Interface mutations in a minibinder against a CBM-cenC domain-containing protein

The starting design was a 63-residue minibinder, modelled with its strands lying against strands and loops of its target, a CBM-cenC domain-containing protein from Victivallales. Every structure and binding outcome described here was predicted by computation rather than measured.

Target sequence: MKRKFLTFAAAALAFGTLSAGEVLFEETFADAESTAKNWGQAGAAAFSADGFENGGLRIANDNPKGARLLPIRIDAAKVRGKKLKVTSMVRGENVSKPEKSYLGVKAMIYYKAASGDRQWIEHKPKKDGTFGWEEVVTQADIPADAEDVSFQVGLQESSGTVWFDDIKAEIVE

Starting design: SELSSYNGYELESNISKDDDGKTIYKVVVYPSDDDDQVELFARDSKAEAKAKRAELKAILEAL

Co-folded model of the target and the binder:
């Protein structure tokens, strides 16, 4: 009886989801090599030493009819049934005004649930043109049956250049 | 959502809502062996999304 209860408590701790307010990761873009570990070779290619306080991702799009987006995977097991908050620093240069308000600069949470439900939750407010470093926040309630979760950054149907830095993912509530 | 496979790529149509509750029609393409799906196209017009899906289908079939 006691070993069974201790095993359940230990198993709960071993399977433990992060509690509210816990940080899942902070991406500071220290160099191209560390960037590649989280963002792959496409991320390493987008690494720039000209970030907010250190390196960052520099995403340039010269095709206003296309998209240039980079994803980072978030472990669905850690965020199922939780509210996920991702904070980013974003800077833009000559970002064209998109045709639709839901296009342009992207800092969005994607999830796919086992039910087949898919959602893209975006930051607001969005900006275009040339703007200095600003903090943007994206929040989503992650379903209990989430299978795939990612955070995706870049430009969709806006030309120009954006930089992302200090991307912090944390559980809230 | 509508999902089809062409030459090692998945072509998927989906529906979501923006923050104002507006229906957004999305088309996504990703390799069949990749879990990281990146939004390719989004419009608040079903007809525009359908046209884009047809364009992408033709491209993927030609690979």
């Amino acid at each position: 009886m006691k070993r069974k209860f201790l095993t359940f408590a230990a198993a709960a701790l071993a399977f433990g989801t992060l509690s509210a307010g816990e940080v899942l990761f902070e991406e500071t873009f220290a160099d191209a090599e560390s960037t590649a570990k989280n963002w792959g070779q496409a991320g390493a290619a987008a690494f720039s030493a000209d970030g907010f306080e250190n390196g960052g991702l520099r995403i340039a799009n010269d095709n206003p009819k296309g998209a240039r987006l980079l994803p980072i995977r978030i472990d669905a097991a850690k965020v199922r049934g939780k509210k996920l908050k991702v904070t980013s620093m974003v800077r833009g240069e000559n970002v064209s005004k998109p045709e639709k308000s839901y296009l342009g600069v992207k800092a969005m949470i994607y999830y796919k649930a086992a039910s087949g439900d898919r959602q893209w939750i975006e930051h607001k407010p969005k900006k275009d043109g040339t703007f200095g470093w600003e903090e943007v926040v994206t929040q989503a309630d992650i379903p209990a049956d989430a299978e795939d979760v990612s955070f995706q950054v870049g430009l969709q149907e806006s030309s120009g250049t954006v930089w992302f830095d200090d991307i912090k993912a944390e559980i809230v509530e | 959502s509508e999902l089809s496979s062409y030459n090692g790529y998945e072509l998927e149509s989906n529906i979501s809502k923006d923050d104002d509750g507006k229906t957004i029609y999305k088309v996504v393409v990703y390799p069949s062996d990749d879990d990281d799906q990146v939004e390719l196209f989004a419009r608040d017009s079903k007809a525009e999304a359908k046209a884009k899906r047809a364009e992408l289908k033709a491209i993927l079939e030609a690979l």

On the binder's second strand, Glu12 and Asn14 met target Arg118. On the third, Lys26 and Val28 lay against target Trp120, and Ile24 against target Tyr102. The end of the fourth strand and the following loop faced target Glu99, Lys100, Tyr102 and Glu157. Each round mutated the best design so far, termed the parent.

Round 1. Phe41→Tyr and Ala42→Gly altered the binder's fourth strand, where Phe41 grazed target Gln156 and Glu157 and Ala42 rested on target Tyr102. With these mutations, predicted affinity fell. The variant could not be placed reliably; in this parent, the alanine methyl may have helped to seat the strand.

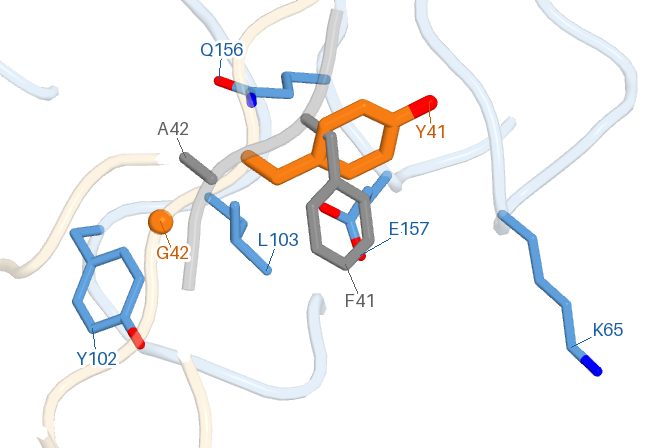
Phe41→Tyr and Ala42→Gly, with old side chains in gray, new ones in orange, and target residues, including Tyr102, Gln156 and Glu157, in blue. Only one of the repeated predictions is pictured each time, with dashes for its possible hydrogen bonds; only those that persist from model to model count as bonds in the text.

Round 2. Asp19→Glu, in a loop that brushed target Glu122 and Lys124, was paired with Phe41→Tyr. The model indicated impaired binding. No dependable pose emerged, and the marginal contacts of the original residues did not explain the loss.

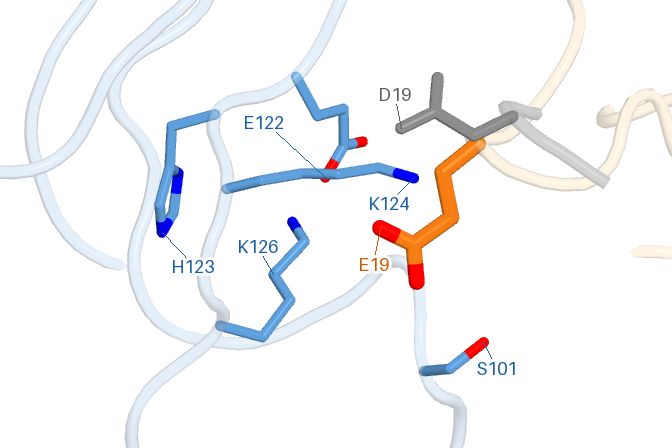
Asp19→Glu near target Glu122, His123 and Lys124.

Round 3. Glu12→Gln, Asp19→Gln and Asp44→Ala each neutralized an acid. Glu12 had formed a salt bridge with target Arg118, while loop residue Asp44 paired with target Lys100 and hydrogen-bonded to target Tyr102. The variant was predicted to underperform the parent. Its placement was uncertain, plausibly because neutral side chains could not sustain the salt bridges.

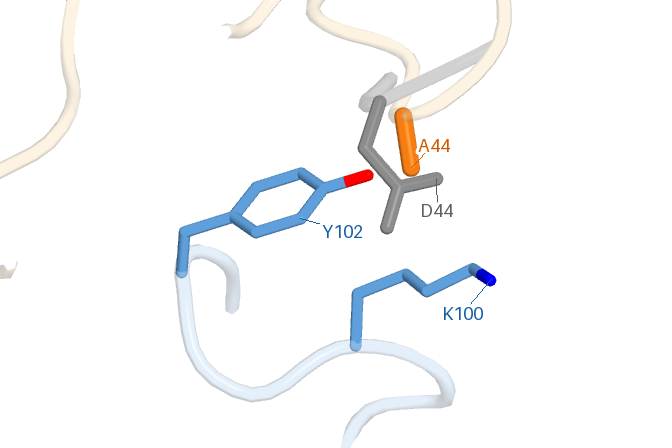
Asp44→Ala, overlaid on the parent's pose, with target Lys100 and Tyr102.

Round 4. Glu12→Gln and Asp44→Leu accompanied Val38→Arg, at a fourth-strand site in faint contact with target Leu69 and Gln152. Computed binding deteriorated. No convincing pose was found, and either the missing carboxylates or the long, charged arginine could have been responsible.

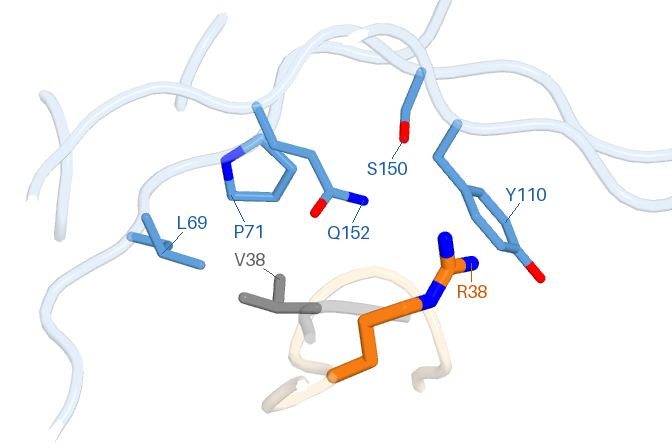
Val38→Arg, overlaid on the parent's pose, with target Leu69, Pro71 and Gln152.

Round 5. Val28→Ile enlarged a side chain resting on target Trp120, and Asp44→Ile replaced the partner of target Lys100. Predicted affinity dropped. The complex was poorly defined, perhaps because isoleucine offered neither charge nor side-chain hydrogen bonding at position 44.

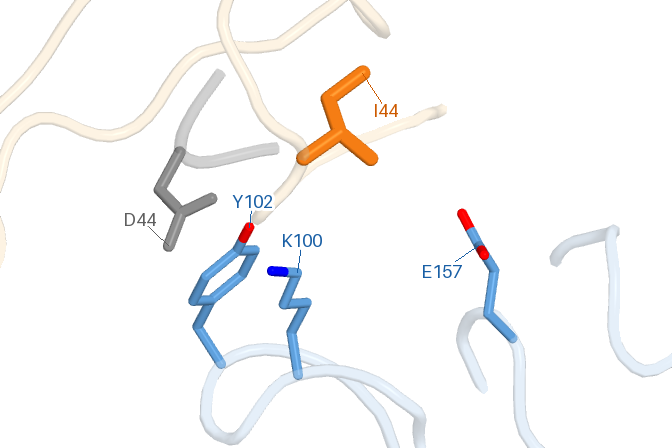
Asp44→Ile, overlaid on the parent's pose, with target Lys100, Tyr102 and Glu157.

Round 6. Asn14→Arg changed a neighbour of target Arg118, and Arg43→Met replaced the residue bridging to target Glu99 and Glu157. Modelling pointed to impaired binding, with no reliable pose. Placing like charges together while removing a complementary charge was a plausible cause.

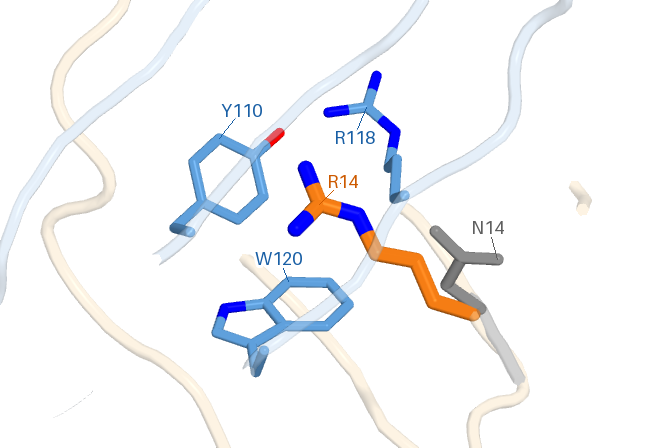
Asn14→Arg, overlaid on the parent's pose, with target Tyr110, Arg118 and Trp120.

Round 7. Val38→Ala shortened the side chain near target Leu69, and Asp44→Glu lengthened the acid facing target Lys100 and Tyr102. The variant was expected to bind less well than the parent, and its pose was unresolved. Since charge was preserved, side-chain length may have mattered at either site.

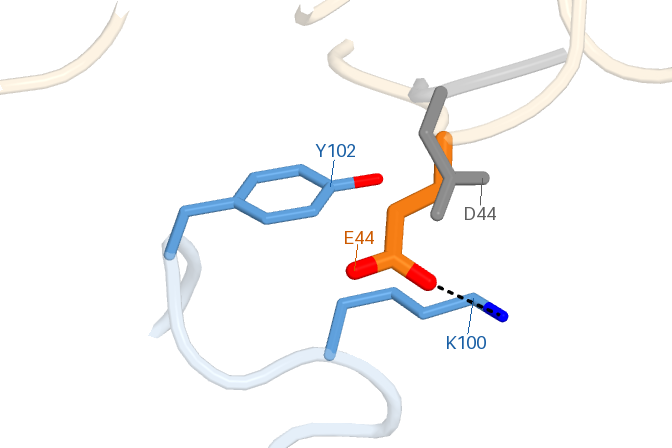
Asp44→Glu beside target Lys100 and Tyr102.

Round 8. Asn14→Ala removed an amide lying against target Arg118, and Asp36→Asn neutralized a loop residue that skimmed target Pro71. Predicted binding improved, and the variant became the parent. Ala14 met target Trp120 and Asn36 settled against Pro71, although binder Arg43 lost its bridge to target Glu99. A methyl group and an uncharged amide probably suited these nonpolar rings, but their contributions were not separated.

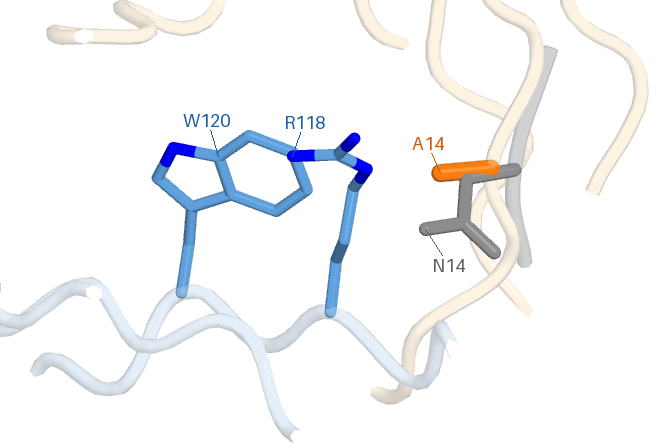
Asn14→Ala with target Arg118 and Trp120.

Round 9. Glu39→Arg reversed a fourth-strand charge that had no persistent target contact, while Asp44→Ile replaced a residue still hydrogen-bonded to target Tyr102. Predicted affinity fell sharply. No trustworthy pose remained, consistent with a need for polarity at position 44, though the charge reversal may have contributed.

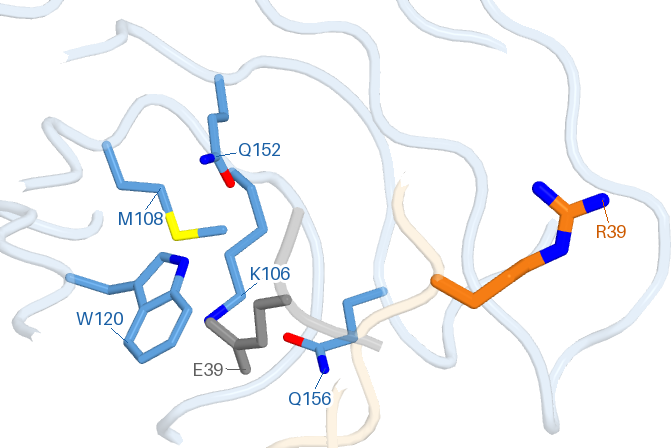
Glu39→Arg, overlaid on the parent's pose, with target Lys106, Met108 and Trp120.

Round 10. Glu12→Asp shortened the partner of target Arg118, and Asp44→Trp put an indole beside target Tyr102. The model reported severely impaired binding and could not settle on a pose. The shorter acid may have reached Arg118 poorly, and tryptophan could not mimic a compact carboxylate.

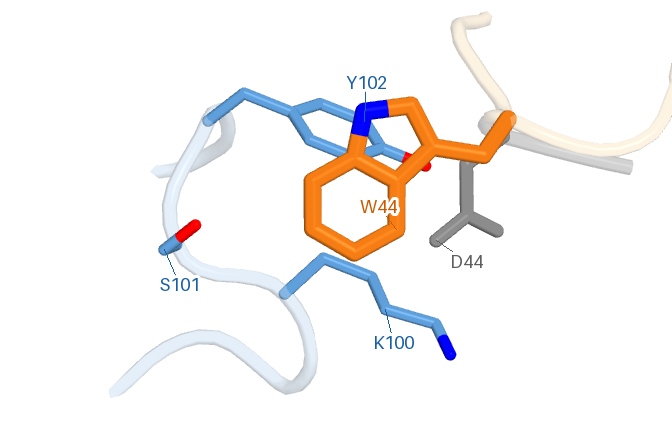
Asp44→Trp with target Lys100, Ser101 and Tyr102.

Round 11. Asn36→Asp restored the charge beside target Pro71, and Gln37→Phe replaced a loop residue that only grazed target Gln152. With both in place, the binder was predicted to underperform the parent. Its contacts could not be assigned; reversing part of round 8 might have accounted for the decline.

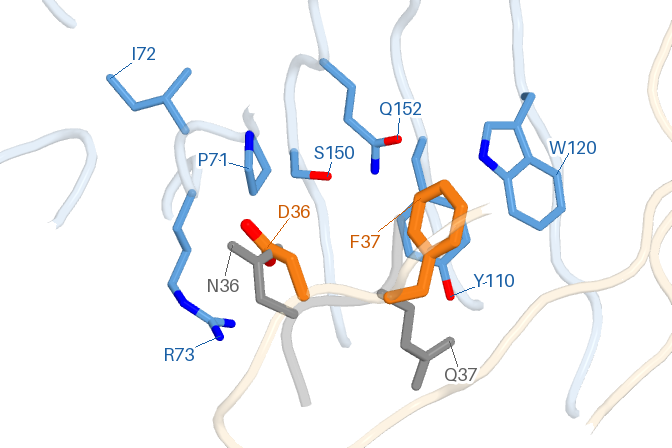
Asn36→Asp and Gln37→Phe near target Pro71, Arg73 and Gln152.

Round 12. Ile24→Pro changed a contact with target Tyr102, and Arg43→Ile replaced the partner of target Glu157. Computed binding deteriorated greatly, leaving no credible pose. Proline, which lacks a backbone amide hydrogen, probably disturbed the third strand, and isoleucine could not form a salt bridge.

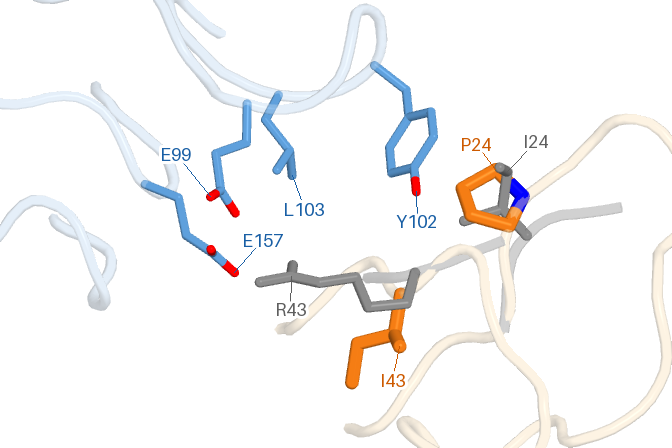
Ile24→Pro and Arg43→Ile, overlaid on the parent's pose, with target Glu99, Tyr102 and Glu157.

Round 13. Ala42→Arg enlarged a binder residue lightly touching target Tyr102, Leu103, Gln156 and Glu157, and was combined with Asp44→Ile. Predicted affinity fell steeply. The binder had no well-defined position, and crowding at position 42 may have compounded the loss of the aspartate.

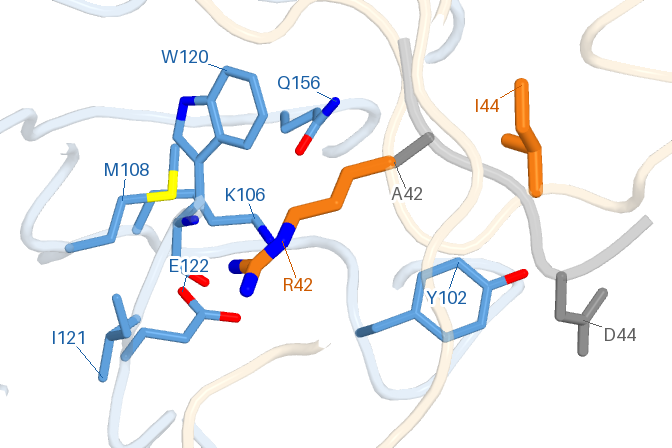
Ala42→Arg and Asp44→Ile, overlaid on the parent's pose, with target Tyr102, Lys106 and Gln156.

Round 14. Asp34→Arg altered a loop residue without a stable partner, Asn36→Ser the contact with target Pro71, and Arg43→Tyr the bridge to target Glu157. Modelling indicated greatly impaired binding and gave no secure pose. As in rounds 6 and 12, losing the positive charge at position 43 was a possible cause.

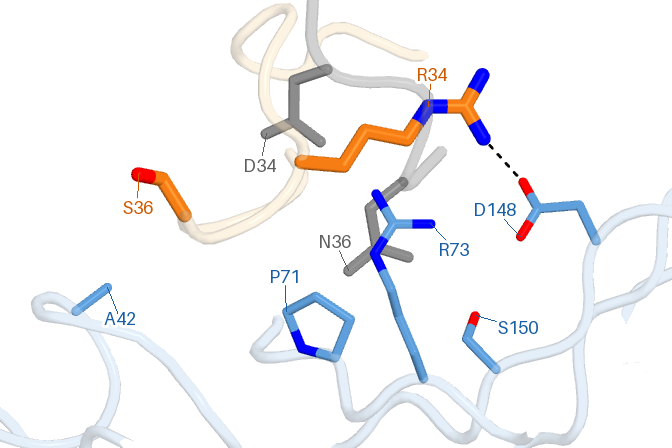
Asp34→Arg and Asn36→Ser near target Pro71, Arg73 and Asp148.

Round 15. Ser16→Thr changed a second-strand residue that brushed target Gln119, and Asp19→Glu extended the acid loosely adjoining target Glu122, His123 and Lys124. The variant was predicted to outbind the parent, and replaced it. Thr16 lay against target Gln119 and Trp120, Glu19 hydrogen-bonded to His123, and binder Leu40 also gained contact with Trp120. Threonine's extra methyl and strand preference, together with glutamate's reach, probably tightened the fit.

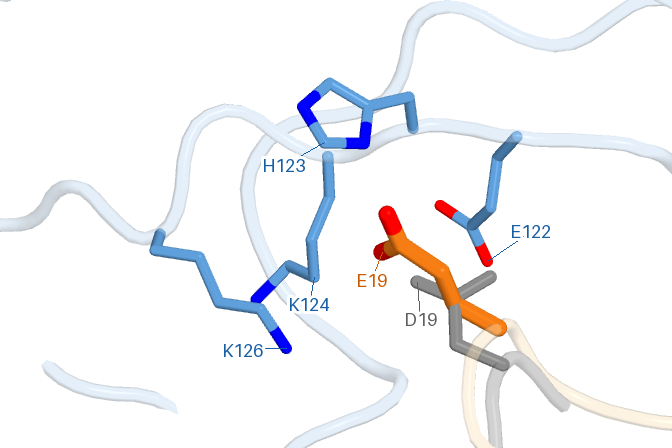
Asp19→Glu with target Glu122, His123 and Lys124.

Round 16. Ile24→Val trimmed the residue on target Tyr102, and Gln37→Phe replaced an amide that by then hydrogen-bonded to target Trp120 and Gln152. Predicted binding improved, and both mutations were kept. The pose shifted: Val24 stayed on Tyr102, while Phe37 nestled among target Ala42, Ile59, Arg68, Leu69 and Leu70. Binder Val38 gained a backbone-to-backbone hydrogen bond with Leu69 and contact with target Pro71. Binder Glu19 exchanged target His123 for a salt bridge with target Lys124, and binder Tyr30 lost its hydrogen bond to target Arg118. Covering a largely hydrophobic patch plausibly outweighed these losses; in round 11, the same phenylalanine had come with a different parent and companion mutation.

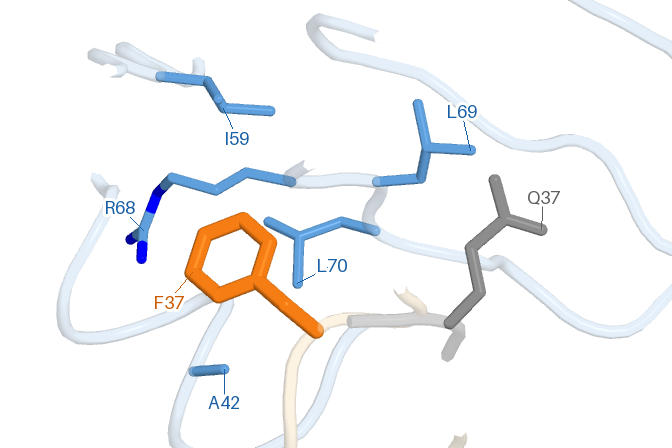
Gln37→Phe, with the earlier binder overlaid on the new pose, among target Ala42, Ile59, Arg68, Leu69 and Leu70.

Round 17. Phe41→Tyr and Ala42→Gly were applied again. Binder Phe41 now lay on target Gly66, Ala67 and Glu157, while binder Ala42 touched target Tyr102 and hydrogen-bonded through its backbone to Glu157. Predicted affinity rose, and the pair was carried forward. Tyr41 retained Ala67 and Glu157, and Gly42 kept the backbone bond. Binder Asp44 traded packing against Tyr102 for a backbone hydrogen bond, and binder Asp34 lost a bridge to target Arg73. The contrast with round 1 suggested that the pair's effect depended on how the fourth strand was seated.

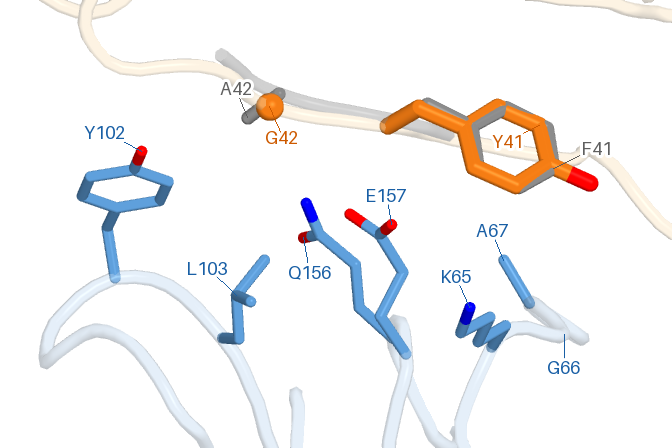
Phe41→Tyr and Ala42→Gly with target Ala67, Tyr102 and Glu157.

Round 18. Leu40→Tyr enlarged a residue surrounded by target Leu69, Met108, Trp120 and Gln156, and Tyr41→Trp enlarged the ring on target Ala67 and Glu157. The model showed severely impaired binding. No reliable pose survived, perhaps because one or both rings were too bulky for a closely seated strand.

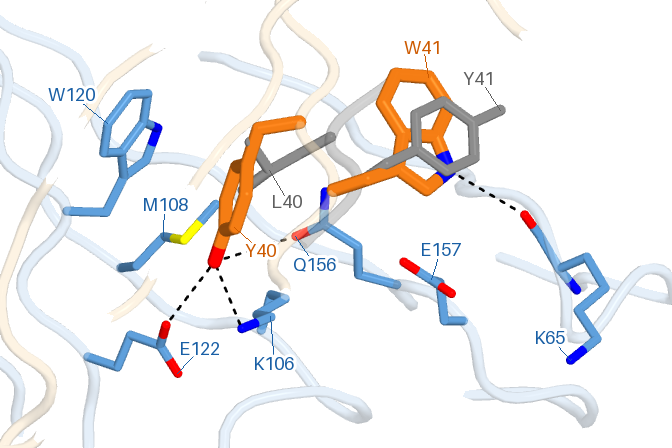
Leu40→Tyr and Tyr41→Trp near target Met108, Trp120, Gln156 and Glu157.

Round 19. Asp18→Ala changed a residue skimming target Ser101 and Tyr102, Phe37→Trp the ring in the hydrophobic patch, and Glu39→Phe an acid just reaching target Ala67. The variant was predicted to outbind the parent and was retained. Trp37 occupied the same patch, Phe39 lay against target Arg68, and Ala18 only grazed Tyr102. Binder Glu19 regained its bond to target His123 but lost its bridge to target Lys124, while binder Ala14 and Leu40 withdrew from target Trp120 and Met108, respectively. Broader aromatic coverage around Arg68 was a likely benefit, although no mutation was tested alone.

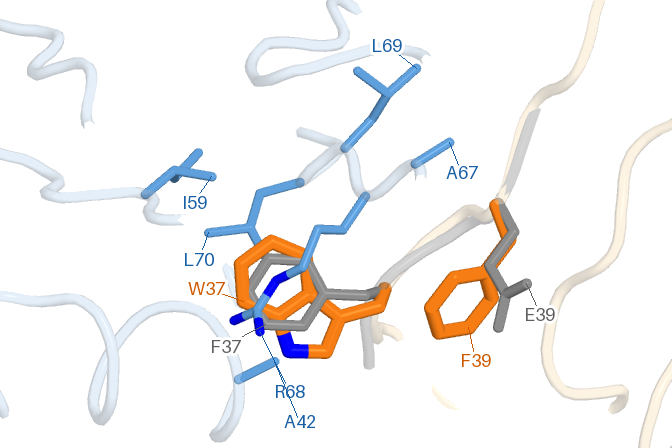
Phe37→Trp and Glu39→Phe with target Ile59, Ala67, Arg68 and Leu70.

The design from round 19 was the best overall, with a confidently modelled interface and far better predicted binding than the start. It carried Asn14→Ala, Ser16→Thr, Asp18→Ala, Asp19→Glu, Ile24→Val, Asp36→Asn, Gln37→Trp, Glu39→Phe, Phe41→Tyr and Ala42→Gly.

Final design: SELSSYNGYELESAITKAEDGKTVYKVVVYPSDDDNWVFLYGRDSKAEAKAKRAELKAILEAL

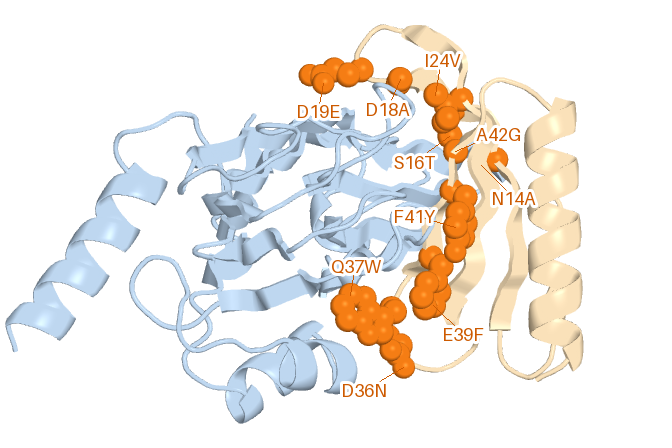
The final complex, with the target in pale blue, the binder in pale orange, and side chains differing from the start as orange spheres.

The predictions favored a nonpolar centre bordered by complementary charges. They preferred a large aromatic at binder position 37, against target Ile59 and Leu70, beside backbone pairing between binder Val38 and target Leu69. In that pose, the favored fourth strand continued with an aromatic at 39, leucine at 40, tyrosine at 41 and glycine at 42. Binder Thr16, Lys26, Val28 and Leu40 covered target Trp120, and a branched aliphatic at 24 met target Tyr102. At the margins, the favored design placed acids at 12, 19, 35 and 44 against target Arg118, His123, Arg73 and Lys100, respectively, and arginine at 43 against target Glu157.

The predictions disfavored every variant that replaced binder Glu12, Arg43 or Asp44, as well as those with proline at 24, arginine at 14, 38 or 42, or added bulk at both 40 and 41. Because mutations always came in groups, these preferences remained inferences, and some mutations disfavored in one parent were favored in a later one.